# Binder design against an AraC family transcriptional regulator from Escherichia coli

Target: MFMSDSCLRKQLSKENLTFKKIMLDIKMKHASLFLRTTDKNIDEISCLVGFNSTSYFIKVFKEYYNTTPKKYNGIYSITQSTLP

Starting minibinder: SAEEIVAEFAPSEEAFVALVRRYRRRLAALAAQGSPEALEAYRRAKRFLRRAYSQFERLQRRRDDVLMRNFKVSRRLLRRMEARLQLIRSLRRQ

Here is the predicted structure of the unmutated complex.
């Protein structure tokens, strides 16, 4: 065997975390798109991007974009979307 | 524009695809070992990957639906969007 079971399991665990980070990035970009392009409310958007809790979605969105979903439309419109 | 929105997503999508390919190589290595522990790790990892594909595909379809409803999508962009979905489906079947 070229790599131990223990080593392979460790690498898979690291890759699982990377998957979650990439999926979070994609979810936040989708949330941004929905906010900019639809009249859906925050509860609908949180559900569409795969969050079980709207309050948790708002917390994560704020950590990611440094503003709340409500404020986002005034700061990060399609024409102003230049930073993550 | 629809082109600009697709470009915003492209780096994350490319990262997802690259990671899927790397993850599949790890799965193949686990399967080759054949120990009970390796087979259990293989099954858990395969379930995780299936869930990741499902989330990614669903989100991609929703983005494309928003683009088709709210923006003018050229024939060239439409083909690129369809090719992307076919790539995701082919990765799932491997």
């Amino acid at each position: 065997m070229f790599m131990s079971d223990s080593c392979l399991r460790k690498q898979l665990s690291k890759e699982n975390l990377t998957f979650k980070k990439i999926m979070l990035d994609i979810k936040m970009k989708h949330a941004s798109l929905f906010l900019r392009t639809t009249d859906k409310n925050i509860d609908e958007i949180s559900c569409l991007v795969g969050f079980n809790s709207t309050s948790y979605f708002i917390k994560v969105f704020k950590e990611y974009y440094n503003t709340t979903p409500k404020k986002y439309n005034g700061i990060y419109s399609i024409t102003q979307s230049t930073l993550p | 524009s629809a082109e600009e929105i697709v470009a915003e997503f492209a780096p994350s999508e490319e990262a997802f695809v690259a990671l899927v390919r790397r993850y599949r190589r790890r799965l193949a290595a686990l399967a080759a070992q054949g120990s009970p522990e390796a087979l259990e790790a293989y099954r858990r990892a395969k379930r995780f990957l299936r869930r990741a594909y499902s989330q990614f595909e669903r989100l991609q379809r929703r983005r494309d639906d928003v683009l088709m409803r709210n923006f003018k999508v050229s024939r060239r962009l439409l083909r690129r969007m369809e090719a992307r979905l076919q790539l995701i489906r082919s990765l799932r079947r491997q």

All structures and effects here are computed by comparing modelled complexes, and none is measured.

## Mutant 1

Problem: The binder's helix 2 residues Ala38 and Ala45 graze the target's Asp5 and Leu12, respectively. Does p.Ala38Leu + p.Ala45Gln strengthen predicted binding?

Solution: No, it weakens greatly, and the starting design remains the current lead. No reliable complex emerges; either larger side chain may crowd the interface.

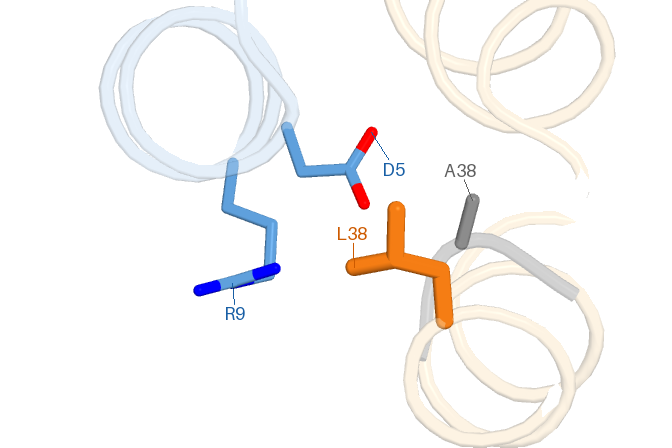
p.Ala38Leu near target Asp5 and Arg9, with the old side chain gray, the new orange and target residues blue. Each close-up shows one of several predicted models, with close polar atoms joined by dashes; the text counts only contacts that most of the models share.

## Mutant 2

Problem: The binder's Phe16, in helix 1, packs against target Phe19, Ile22 and Met23. Determine whether predicted binding rises after p.Phe16Trp.

Solution: No, it falls sharply, leaving no credible placement. Tryptophan is probably too bulky for a patch that fits phenylalanine closely.

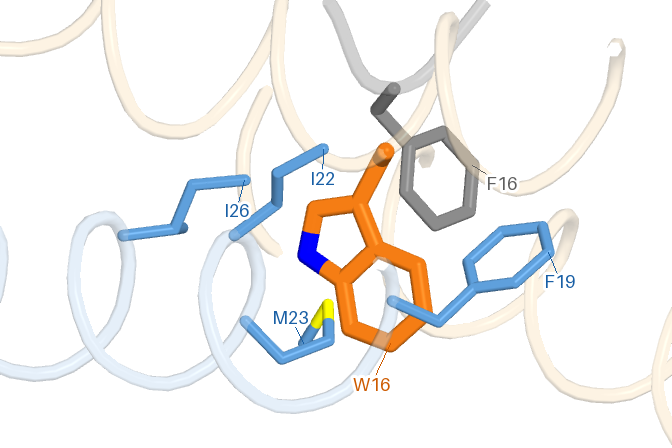
p.Phe16Trp with target Phe19, Ile22, Met23 and Ile26.

## Mutant 3

Problem: The binder's Ser12 hydrogen-bonds to target Asp25 and Lys29, while its Ala52 rests on target Phe19. Is p.Ser12Pro + p.Ala52Lys expected to enhance or reduce affinity?

Solution: It is expected to reduce it greatly, and the pose becomes uncertain. Proline removes the hydroxyl and may distort helix 1, though lysine could also contribute.

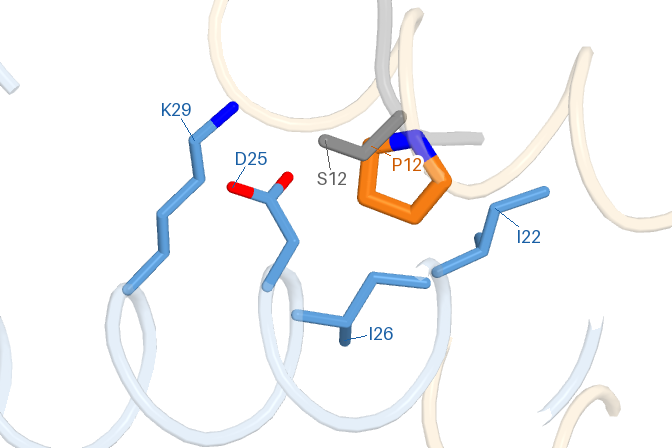
p.Ser12Pro with target Ile22, Asp25, Ile26 and Lys29.

## Mutant 4

Problem: The binder's Phe9 lies against target Lys29 and His30, and its loop residue Phe71 against Thr37. Would I regret ordering p.Phe9Leu + p.Phe71Tyr?

Solution: Probably; predicted binding gets much worse. With no dependable pose, lost aromatic packing and a poorly accommodated hydroxyl both remain possible causes.

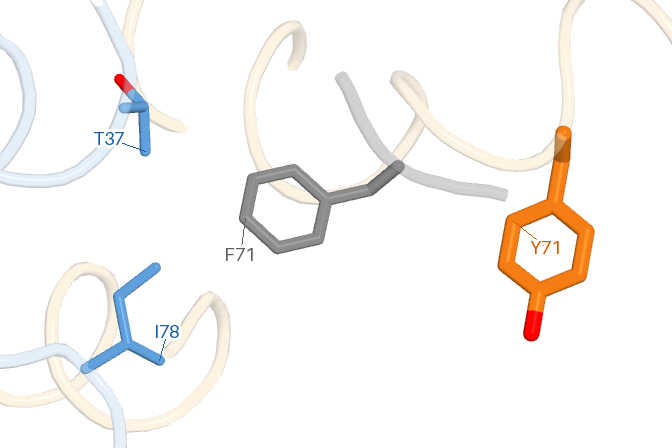
p.Phe71Tyr with target Thr37 and Ile78.

## Mutant 5

Problem: The binder's Ile5 touches target Leu33, its Phe9 meets Lys29 and His30, and its Ser35 brushes Asp5. What is the expected outcome of p.Ile5Phe + p.Phe9His + p.Ser35Arg?

Solution: Probably much diminished binding, without a trustworthy complex. Both Phe9 replacements accompany large losses, suggesting its hydrophobic ring matters, but neither is tested alone.

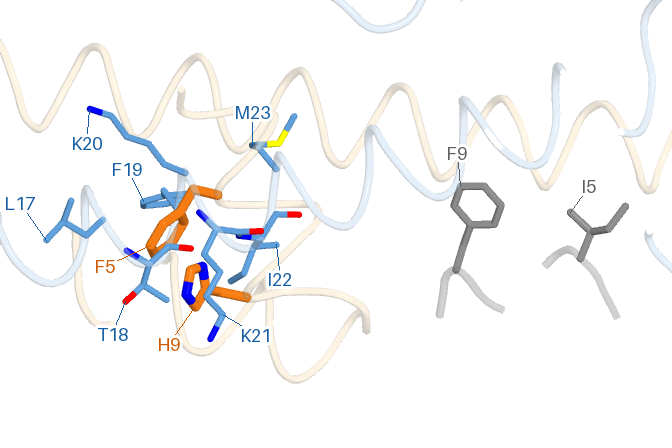
p.Ile5Phe + p.Phe9His, overlaid on the earlier pose, with target Leu17 through Met23.

## Mutant 6

Problem: In binder helix 2, Phe48 contacts target Asn16 and Phe19, and Arg62 hydrogen-bonds to the target's Leu48 backbone. Does p.Phe48Tyr + p.Arg62Lys strengthen predicted binding?

Solution: No, it weakens greatly and no convincing pose remains. Burying tyrosine's hydroxyl may be costly, although the changes cannot be separated.

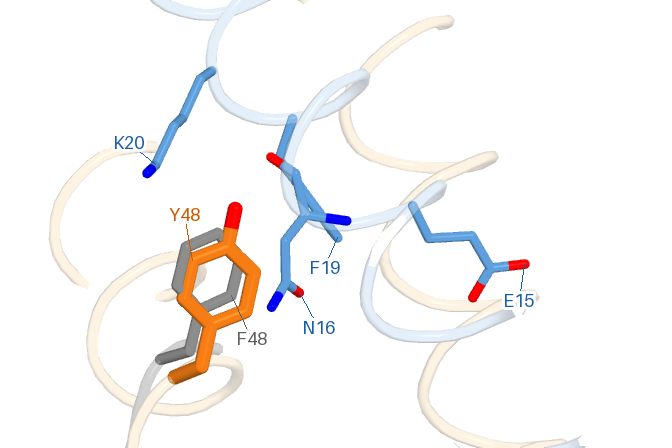
p.Phe48Tyr with target Glu15, Asn16, Phe19 and Lys20.

## Mutant 7

Problem: The binder's loop residue Ser35 only skims target Asp5. Determine whether predicted binding rises after p.Ser35Thr.

Solution: Yes, it rises, making this the current lead. Threonine hardly touches Asp5 either. Elsewhere, binder Arg26 adds packing against target Glu15, and binder Ala52 slips off Phe19. These contacts do not clearly explain the gain.

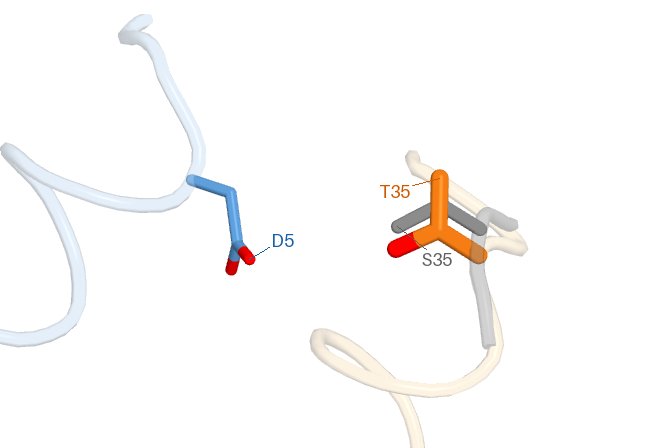
p.Ser35Thr beside target Asp5.

## Mutant 8

Problem: In binder helix 2, Tyr53 has no lasting target contact, and Gln55 leans on target Met23. Is p.Tyr53Leu + p.Gln55Glu expected to enhance or reduce affinity?

Solution: It is expected to enhance it, and both changes join the current lead. Glu55 keeps Met23 and forms a salt bridge with target Lys27, while binder Arg58 gains a hydrogen bond to the target's Leu48 backbone. Charge pairing plausibly helps, though Leu53, still without steady contact, could act indirectly.

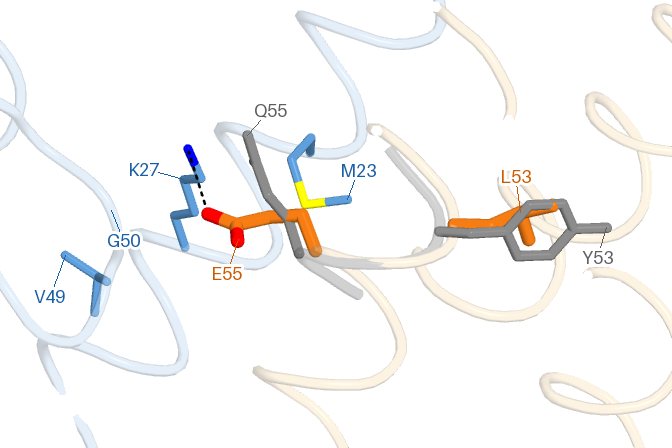
p.Tyr53Leu + p.Gln55Glu with target Met23, Lys27, Val49 and Gly50.

## Mutant 9

Problem: The binder's Ala52 now just grazes target Met23, and its loop residue Lys72 makes no consistent contact. Would I regret ordering p.Ala52Glu + p.Lys72His?

Solution: Not really; predicted binding is about unchanged, so the current lead stays. Glu52 pairs with target Lys20, while His72 finds no partner. The new salt bridge may barely repay the cost of shedding water.

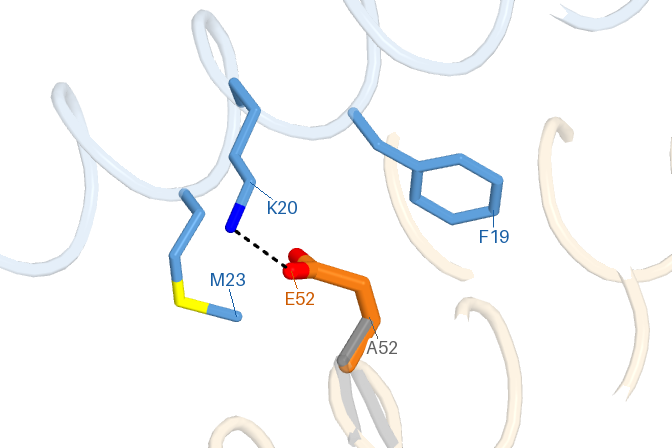
p.Ala52Glu with target Phe19, Lys20 and Met23.

## Mutant 10

Problem: The binder's Leu19 contacts target Glu15, Thr18 and Phe19; its Val66 contacts Leu33, Phe34 and Thr37. What is the expected outcome of p.Leu19Gln + p.Val66Phe?

Solution: Probably unchanged binding, so neither change is kept. Gln19 hydrogen-bonds to target Glu15, and Phe66 also reaches target Thr38. Lost packing by binder Arg26 and Ala29 may offset these gains.

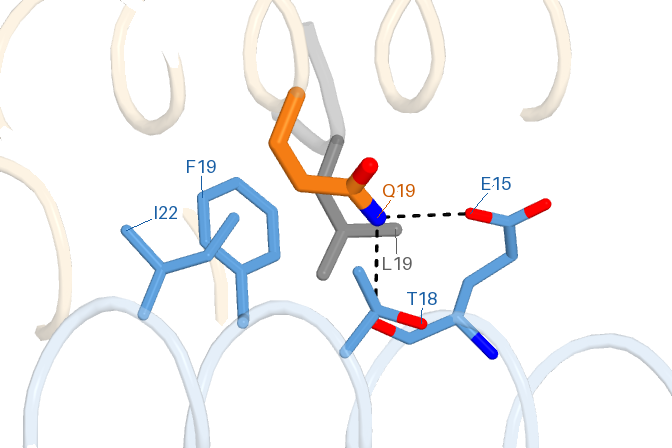
p.Leu19Gln with target Glu15, Thr18, Phe19 and Ile22.

## Mutant 11

Problem: In binder helix 1, Ser12 hydrogen-bonds to target Asp25 and Lys29, and Leu30 covers Leu8 and Leu12. Does p.Ser12Val + p.Leu30Phe strengthen predicted binding?

Solution: No, it weakens. Phe30 adds target Gln11, but Val12 only packs against Ile26 and Lys29. Like proline, valine lacks a hydroxyl, so the lost hydrogen bonds are a plausible cause.

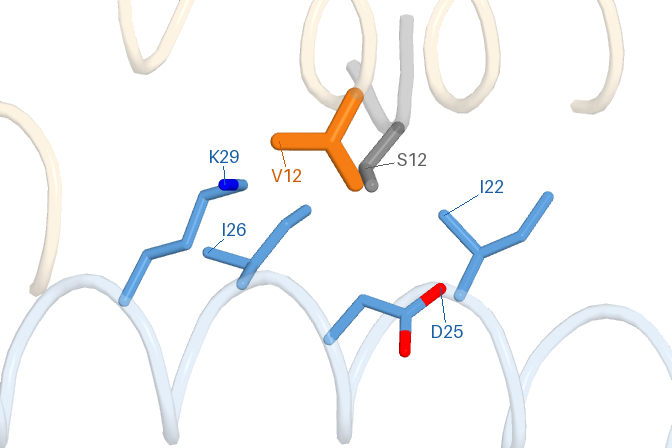
p.Ser12Val with target Ile22, Asp25, Ile26 and Lys29.

## Mutant 12

Problem: The binder's Arg26 forms a salt bridge with target Glu15, its Gln33 hydrogen-bonds to the Met3 backbone, and its Ala45 brushes Leu12. Determine whether predicted binding rises after p.Arg26His + p.Gln33Pro + p.Ala45Gly.

Solution: No, it falls, and the binder docks differently. His26 meets target His30 and Phe34, while Pro33 and Gly45 lose contact. Removing two polar anchors and adding helix-destabilizing residues may together unseat it.

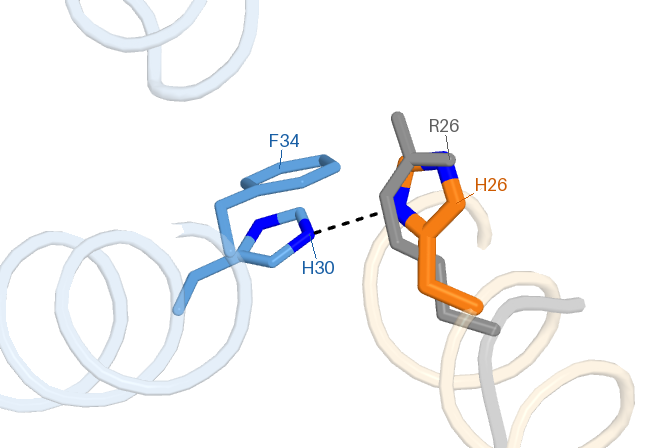
p.Arg26His in the new pose, with target His30 and Phe34.

## Mutant 13

Problem: The binder's Phe16 and Phe48 both touch target Phe19, and its Phe56 touches Ile26. Is p.Phe16Lys + p.Phe48Val + p.Phe56Trp expected to enhance or reduce affinity?

Solution: It is expected to reduce it greatly. The pose shifts, Lys16 retains only target Phe19, and Val48 and Trp56 disengage. A charge and ill-fitting shapes probably disrupt this hydrophobic cluster.

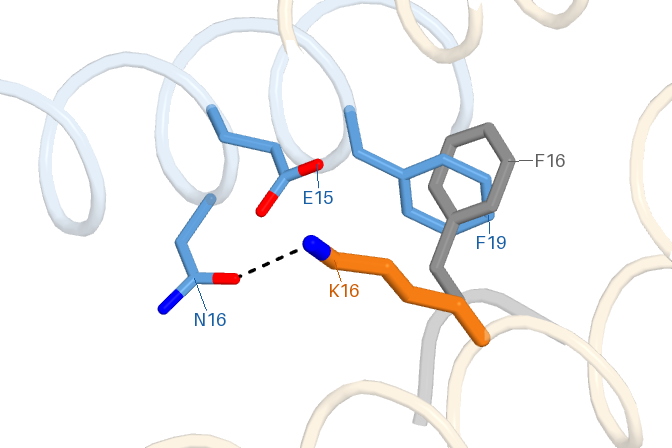
p.Phe16Lys in the shifted pose, with target Glu15, Asn16 and Phe19.

## Mutant 14

Problem: The binder's Glu8, in helix 1, pairs with target Arg36, and its Ala45 skims Leu12. Would I regret ordering p.Glu8Tyr + p.Ala45Ile?

Solution: Probably; predicted binding gets worse. Tyr8 hydrogen-bonds to target Tyr65 but forfeits the salt bridge. Ile45 packs against target Leu12, which binder Tyr23 leaves, possibly through crowding.

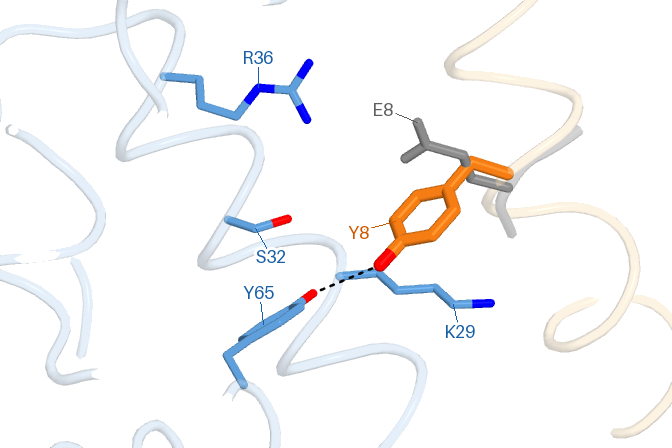
p.Glu8Tyr with target Lys29, Ser32, Arg36 and Tyr65.

## Mutant 15

Problem: The binder's Gln33 contacts target Met3 and Asp5, its Ala52 grazes Met23, and its Arg62 now rests on Phe34. What is the expected outcome of p.Gln33Arg + p.Ala52Glu + p.Arg62Leu?

Solution: Probably improved binding, and this becomes the current lead. Arg33 keeps the hydrogen bond to the target's Met3 backbone, reaches Leu8 and forms a salt bridge with Asp5. Leu62 packs against target Phe34 and Leu48, and Glu52 against Phe19. Complementary charge and hydrophobic packing may both help, but no change is isolated.

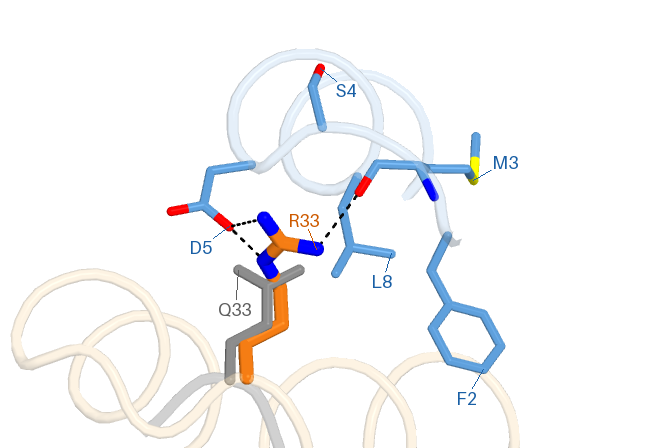
p.Gln33Arg with target Phe2, Met3, Ser4, Asp5 and Leu8.

## Mutant 16

Problem: The binder's Phe56, in helix 2, contacts target Ile26. Does p.Phe56Ile strengthen predicted binding?

Solution: No; it roughly matches the current lead, which stays. Ile56 touches target Met23 and Ile26, suggesting that a smaller hydrophobic side chain suffices.

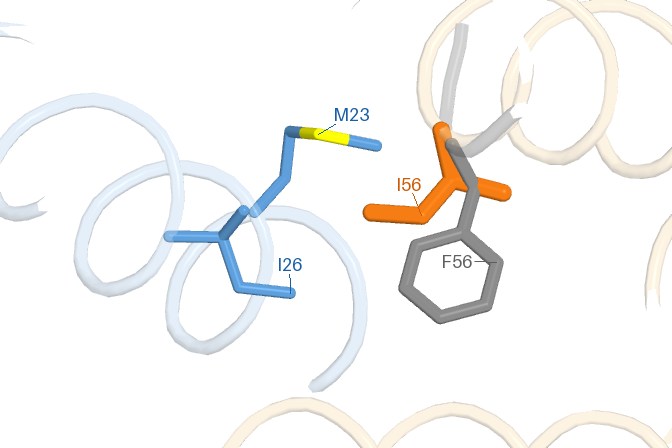
p.Phe56Ile with target Met23 and Ile26.

## What the predictions favor

The best design is mutant 15, predicted to bind far better than the start. It carries p.Gln33Arg + p.Ser35Thr + p.Ala52Glu + p.Tyr53Leu + p.Gln55Glu + p.Arg62Leu.

Final minibinder: SAEEIVAEFAPSEEAFVALVRRYRRRLAALAARGTPEALEAYRRAKRFLRRELSEFERLQRLRDDVLMRNFKVSRRLLRRMEARLQLIRSLRRQ

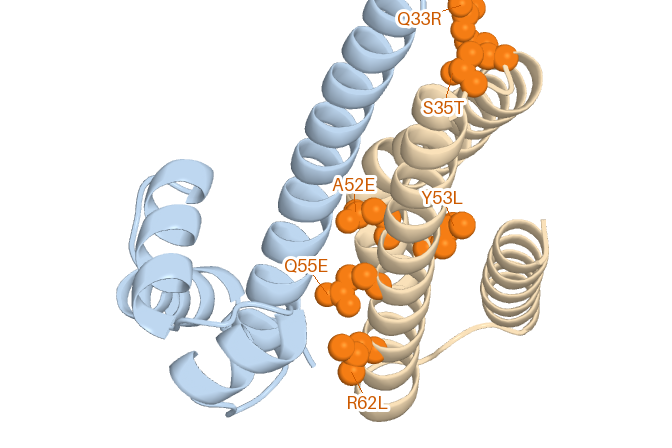
The final complex, target pale blue and binder pale orange, with changed side chains as orange spheres.

The predictions favor closely fitted hydrophobic side chains along the target's helices. Binder Phe16, Tyr23, Phe48 and Leu49 surround target Phe19, while binder Phe9, Leu62 and Val66 cover the stretch from Lys29 to Phe34. Position 56 accepts phenylalanine or isoleucine.

Around this core, they favor complementary polar groups: binder Glu8 with target Arg36, Ser12 with Lys29, Arg26 with Glu15, Arg33 with Asp5, and Glu55 with Lys27. Extra contacts alone do not guarantee a predicted gain.

The clearest thing to avoid is tryptophan at binder position 16. Mutants with combined changes also argue, less directly, against helical prolines, removing the polar anchors, and replacing Phe9, Ala45 or Phe48.